Biochemist: The target is a bacterial NYN domain-containing protein: MKNLAFVDGQNLYLGTMQNNWKADHSKLRVYLKDKYNAIEAYYFLGYVSEDQQTLYNSLQKAGFIVSFKEHNKELLAKKKGNVDTDIVFEAMKTLIENKDFDRIVLVSGDGDYKKLVDYLISKDKFEKILFPNKEFASSLYKSLGSEYYDYLDNVKTHIEHK

The starting design is an 84-residue minibinder: MFSIRLEILELIFEIIEILDFLREFLSPKQIKEILEFYKDTLLDIAKEIPGDDDTTDDFEFFFDFMVDDILEDFDDEDDDEDDS

How does it sit?

Structural biologist: The structures and binding changes here are all computed predictions, not measurements. The binder uses its first and third helices. Its Leu9, Phe61 and Phe62 cover a hydrophobic patch around target Val88, Phe89, Met92 and Ile96, while its Glu17, Asp57 and Asp68 pair with surrounding target lysines. Each step modifies the best design so far, the baseline.

Biochemist: What does the replacement E72Y do?

Structural biologist: Glu72, in helix 3, has no steady target partner. Predicted binding is about the same, so the baseline stays. Tyrosine finds no partner either.

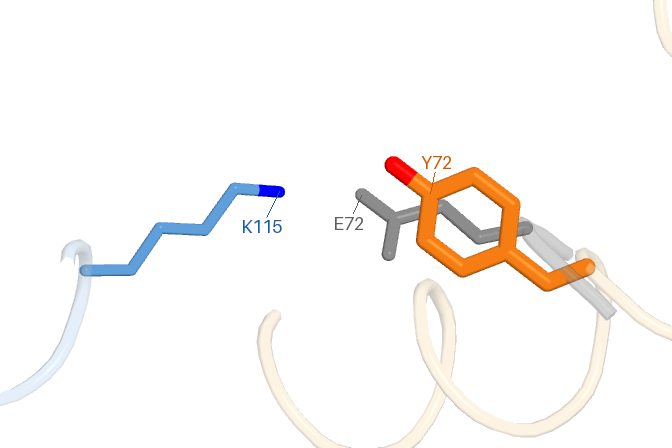
E72Y near target Lys115, with the old side chain gray, the new one orange and target residues blue. Throughout, dashed lines are the polar contacts of just the one model drawn; only those that persist from model to model count as bonds in the text.

Biochemist: And D58I?

Structural biologist: Asp58, in helix 3, lies against target Met92, Leu95 and Ile96 and hydrogen-bonds to Tyr119. Predicted binding is stronger, making this the baseline. Isoleucine gives up the Tyr119 bonds but keeps the hydrophobic neighbours, probably sparing the cost of burying a charge. Binder Leu9 also gains target Met92.

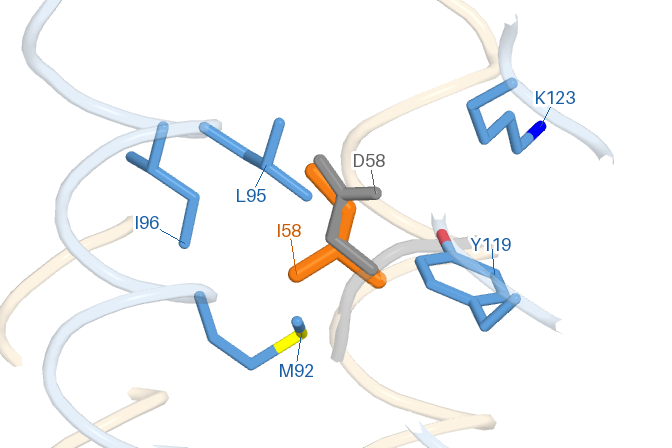
D58I with target Met92, Leu95, Ile96 and Tyr119.

Biochemist: What about L6S, L9D, F65L and M66S together?

Structural biologist: In helix 1, Leu6 and Leu9 share target Lys93 and Ile96; in helix 3, Phe65 and Met66 share target Thr85. Predicted binding is far weaker, with no reliable placement of the binder. Stripping hydrophobic surface from both helices is the likely cause.

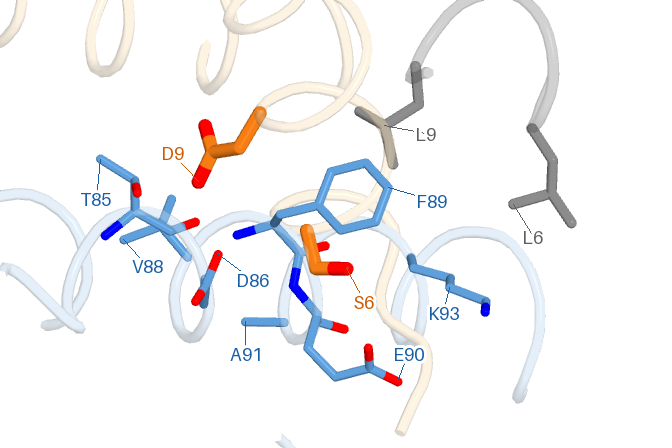
L9D and L6S laid onto the earlier pose, with target Phe89 and Lys93.

Biochemist: How do L6I, I58V, F65Y and D73A fare?

Structural biologist: Leu6 and Ile58 flank target Ile96, Phe65 touches target Thr85 and Val88, and Asp73 pairs with target Lys80. Predicted binding hardly moves, and none is kept. Ile6 and Val58 retain the old partners, while Tyr65 hydrogen-bonds to target Asp84 and the Asp112 backbone. The Lys80 salt bridge goes, so gains and losses may cancel.

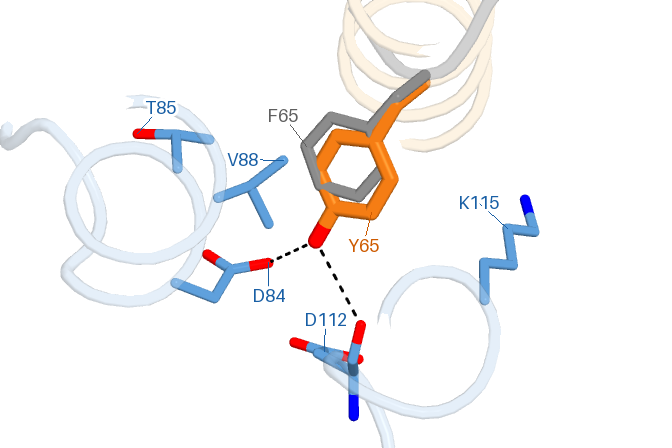
F65Y with target Asp84, Val88, Asp112 and Lys115.

Biochemist: And D79E?

Structural biologist: Asp79 sits in a loop without lasting target contact. Predicted binding is essentially unchanged, as glutamate keeps the charge and is equally unengaged. The baseline stands.

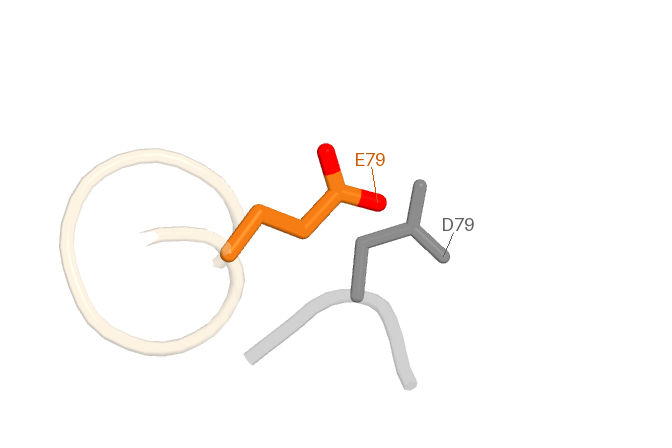
D79E, with the old binder laid onto the new pose.

Biochemist: What happens with L6G, L9E and F61Q?

Structural biologist: Both leucines meet target Lys93 and Ile96, and Phe61, in helix 3, nestles among target Met92, Lys115, Leu116 and Tyr119. This step gives much weaker predicted binding and no dependable pose. Glycine and polar side chains presumably cannot replace that nonpolar packing.

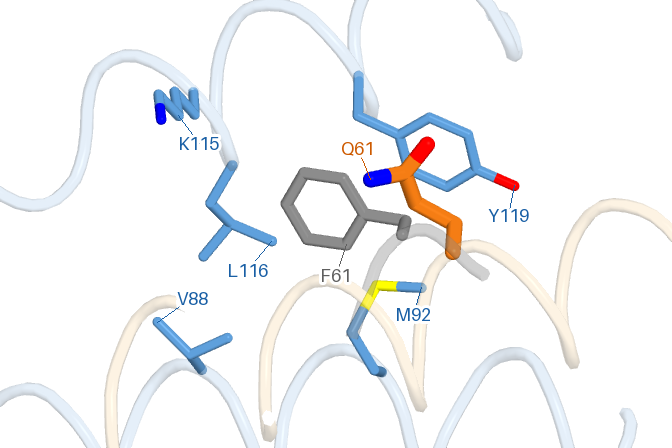
F61Q with target Met92, Lys115, Leu116 and Tyr119.

Biochemist: And I58V, F61V, F65D and D73N?

Structural biologist: Along helix 3, Ile58 and Phe61 touch target Met92, Phe65 target Val88, and Asp73 target Lys80. Predicted binding becomes far weaker, and the arrangement is uncertain. Val58 and losing Asp73 are tolerated in an earlier combination, so suspicion falls on removing the aromatic rings.

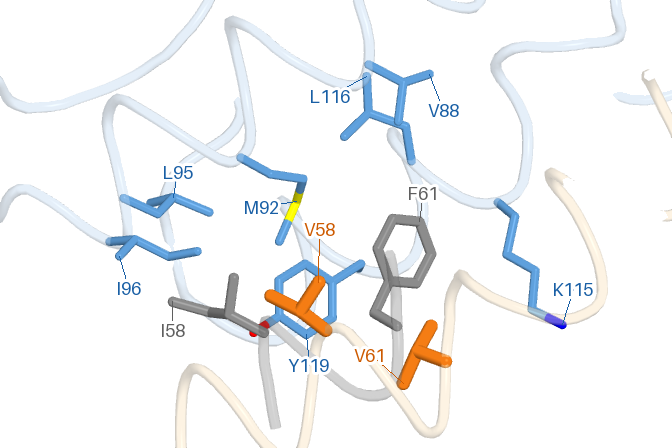
I58V and F61V with target Met92, Ile96 and Tyr119.

Biochemist: What of R5Y, F13Y, R23E and F65E?

Structural biologist: In helix 1, Arg5 touches target Ile96, Phe13 touches target Phe89, and Arg23 has no steady partner. Phe65 meets target Thr85 and Val88. Binding is predicted to be much weaker, without a trustworthy pose. A carboxylate beside Val88 could be costly, though its effect is not isolated.

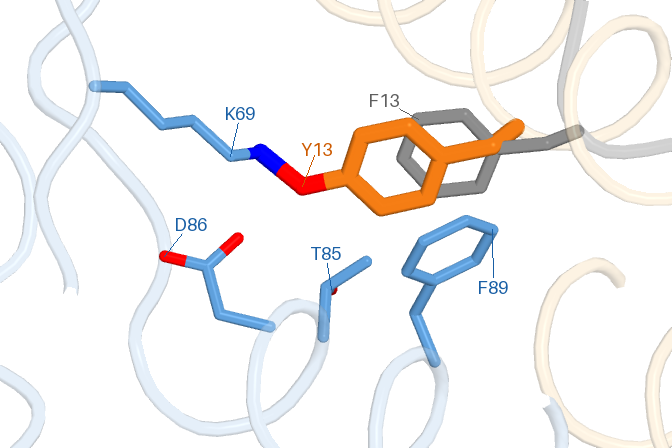
F13Y with target Thr85, Asp86 and Phe89.

Biochemist: And D68E alone?

Structural biologist: Asp68, in helix 3, forms a salt bridge with target Lys115. Predicted binding stays level, so aspartate remains. Glutamate preserves the bridge, suggesting either length serves.

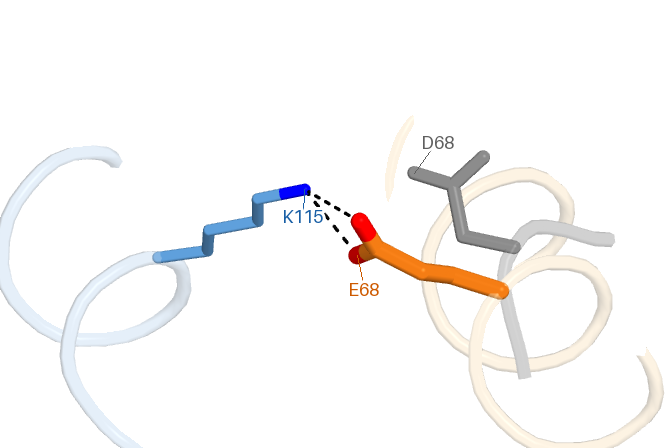
D68E with target Lys115.

Biochemist: How about S3A, P50I and E72D?

Structural biologist: Ser3 in helix 1, Pro50 in a loop and Glu72 all lack steady target contacts. Predicted binding is similar, and the baseline holds. The new residues are also unengaged, and a few contacts shift elsewhere.

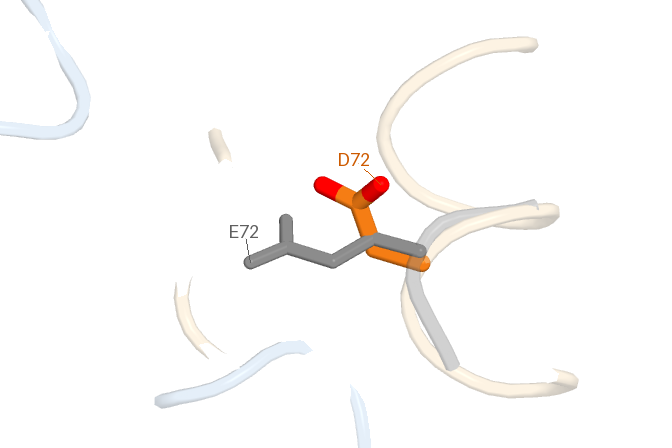
E72D, with no target residue close enough to draw.

Biochemist: What do R23Y, D54E and D57W do?

Structural biologist: Arg23 is free of the target, and loop residue Asp54 grazes target Lys123. Asp57, in helix 3, pairs with that lysine and hydrogen-bonds to target Tyr119. Predicted binding is far weaker. Trp57 rests on Tyr119 but makes neither polar interaction, the likeliest explanation, since Tyr23 and Glu54 have no steady partners.

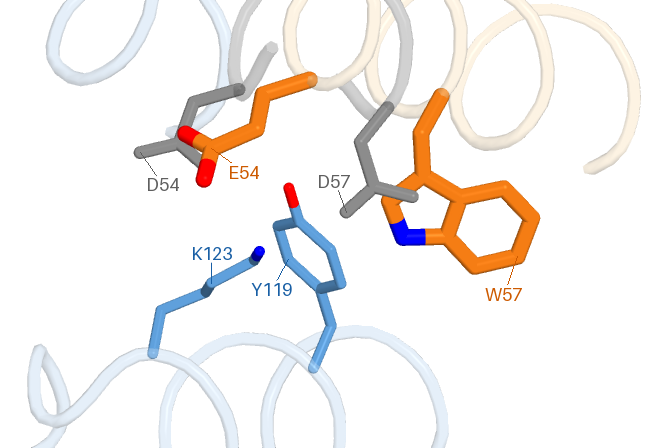
D57W and D54E with target Tyr119 and Lys123.

Biochemist: And L9S, D54E and F62Q?

Structural biologist: Leu9 and Phe62 converge from separate helices on target Phe89 and Met92, while Asp54 brushes target Lys123. Much weaker binding is predicted, with no settled placement. Polar side chains probably leave the middle of the hydrophobic patch poorly covered.

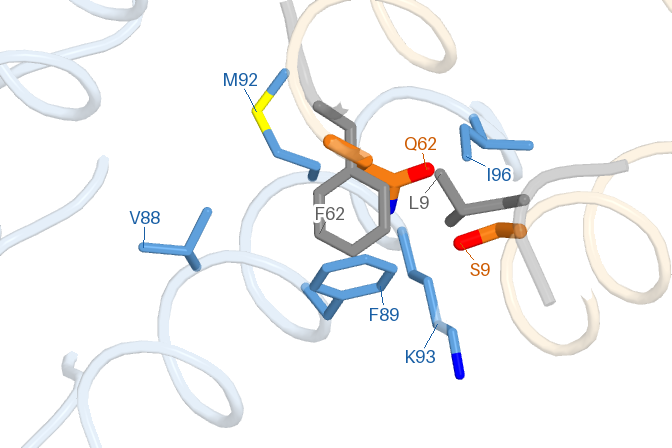
L9S and F62Q with target Val88, Phe89, Met92 and Ile96.

Biochemist: What about E17N, D44G, D73K and D80A?

Structural biologist: In this baseline, Glu17 in helix 1 only skims target His71 and Lys79, and Asp73 pairs with target Lys80. Asp44 in helix 2 and loop residue Asp80 have no steady partners. Predicted binding comes out stronger, and all four are carried forward. None makes a steady contact here, although binder Thr55 gains target Ile96. The contacts do not explain the gain well.

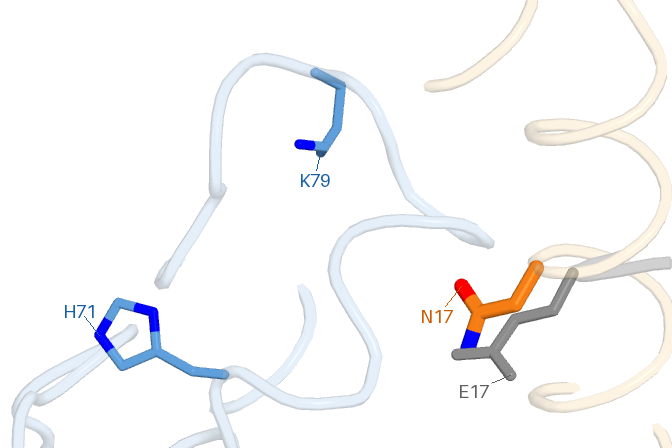
E17N with target His71 and Lys79.

Biochemist: And E10D, F61R, F65W and E77M?

Structural biologist: Glu10, in helix 1, touches target Phe89, Phe61 sits by target Met92 and Leu116, Phe65 meets target Val88, and loop residue Glu77 grazes target Lys80. Predicted binding is far weaker, leaving no credible pose. Arg61 may be responsible, bringing positive charge to a hydrophobic site beside target Lys115, but the others could contribute.

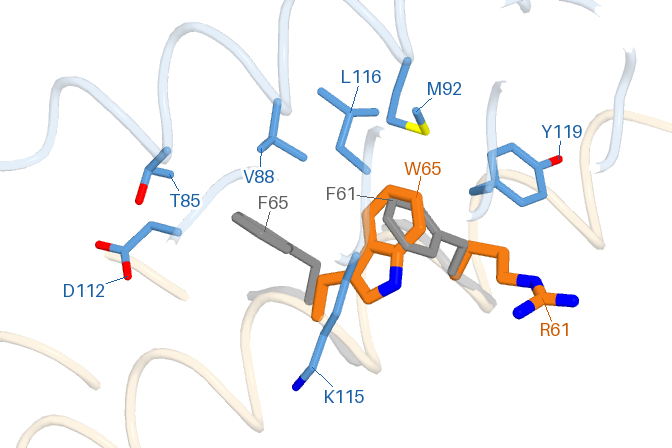
F65W and F61R with target Val88, Met92, Lys115 and Leu116.

Biochemist: How do F2I, F13R and L35K turn out?

Structural biologist: Phe13 lies against target Thr85 and Phe89; Phe2 in helix 1 and Leu35 in helix 2 have no steady partners. Stronger predicted binding makes this the baseline. Arg13 keeps both neighbours and adds a salt bridge to target Asp86, while Ile2 brushes target Glu97 and Lys35 stays free. Binder Asp68 loses its bridge. Arginine's mix of packing and charge pairing plausibly helps, though it is never introduced alone.

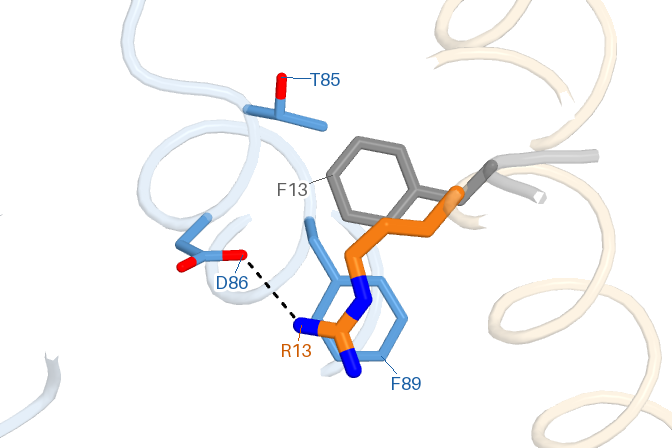
F13R with target Thr85, Asp86 and Phe89.

Biochemist: And R13E, F61L, M66R and D69N?

Structural biologist: Arg13 and Phe61 sit as described. Met66 covers target Val83, Thr85 and Val88, and Asp69, in helix 3, hydrogen-bonds to the target backbone at Asn82 and Val83. Predicted binding turns much weaker. Glu13 loses the Asp86 bridge, Leu61 loses target Lys115 and Leu116, Arg66 keeps only Thr85, and Asn69 drops the backbone bonds. Any of these losses could matter.

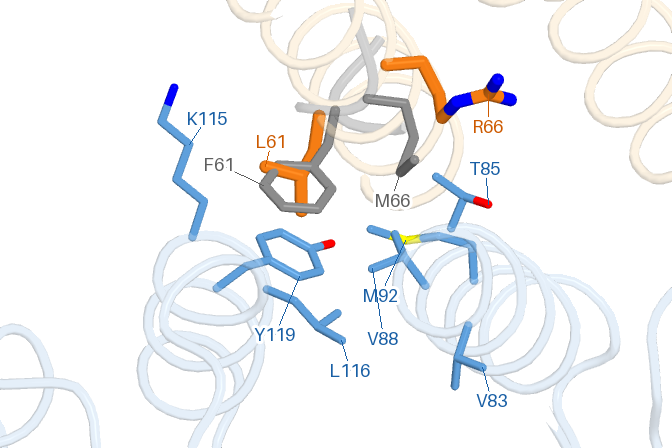
F61L and M66R with target Val83, Thr85, Met92 and Leu116.

Biochemist: What does L9Y do?

Structural biologist: Leu9 sits among target Phe89, Met92, Lys93 and Ile96. With this single replacement, predicted binding is far weaker. Tyrosine hydrogen-bonds to the Phe89 backbone but loses Met92, and neighbouring contacts rearrange. The site seems to suit a compact aliphatic side chain better than a long ring with a polar tip.

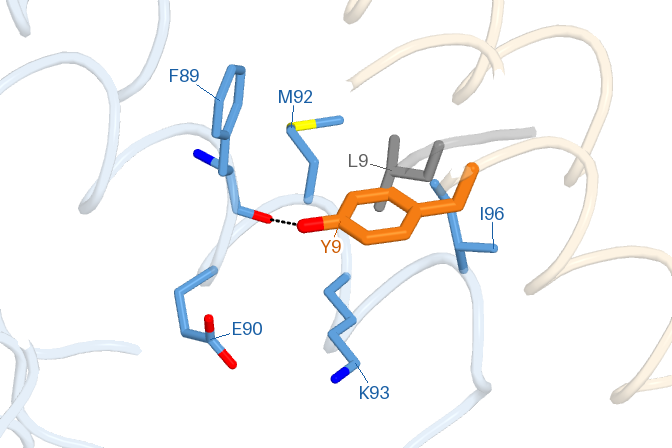
L9Y with target Phe89, Met92, Lys93 and Ile96.

Biochemist: Which design is best overall?

Structural biologist: The one carrying F2I, F13R, E17N, L35K, D44G, D58I, D73K and D80A. Its predicted binding is far stronger than the starting design's, with a confidently modelled interface. Its sequence is: MISIRLEILELIREIINILDFLREFLSPKQIKEIKEFYKDTLLGIAKEIPGDDDTTDIFEFFFDFMVDDILEKFDDEDDAEDDS

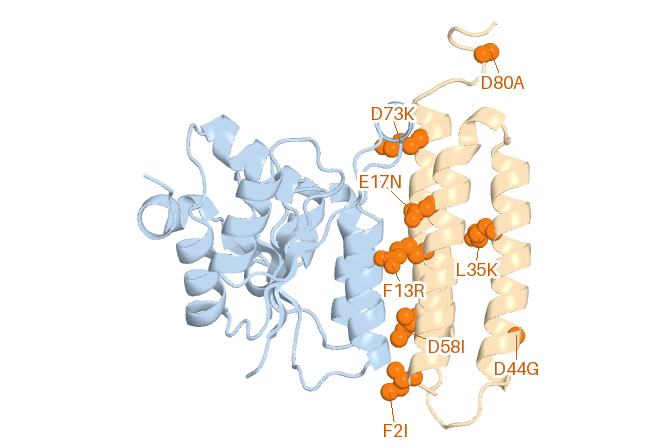
The final complex, with the target pale blue, the binder pale orange and side chains that differ from the start as orange spheres.

Biochemist: So what does this target want from a binder?

Structural biologist: The predictions favor a hydrophobic centre: binder Leu9, Phe61 and Phe62 around target Met92, a branched nonpolar residue at 58, and Leu6, Phe65 and Met66 extending the cover. Ile6, Val58 and Tyr65 are tolerated together. At the rim they favor complementary charges, with binder Asp57 facing target Lys123 and Tyr119, and binder Arg13 facing target Asp86. In the final model, binder Asp69 and Lys73 also hydrogen-bond to the backbone of the target loop spanning Lys80 to Val83.

They disfavor tyrosine at binder position 9, and combinations that shrink the central side chains, make them polar or remove the acid at 57. The evidence is cleanest for Leu9 and Ile58, where single replacements shift predicted binding; the other preferences are inferred from grouped changes.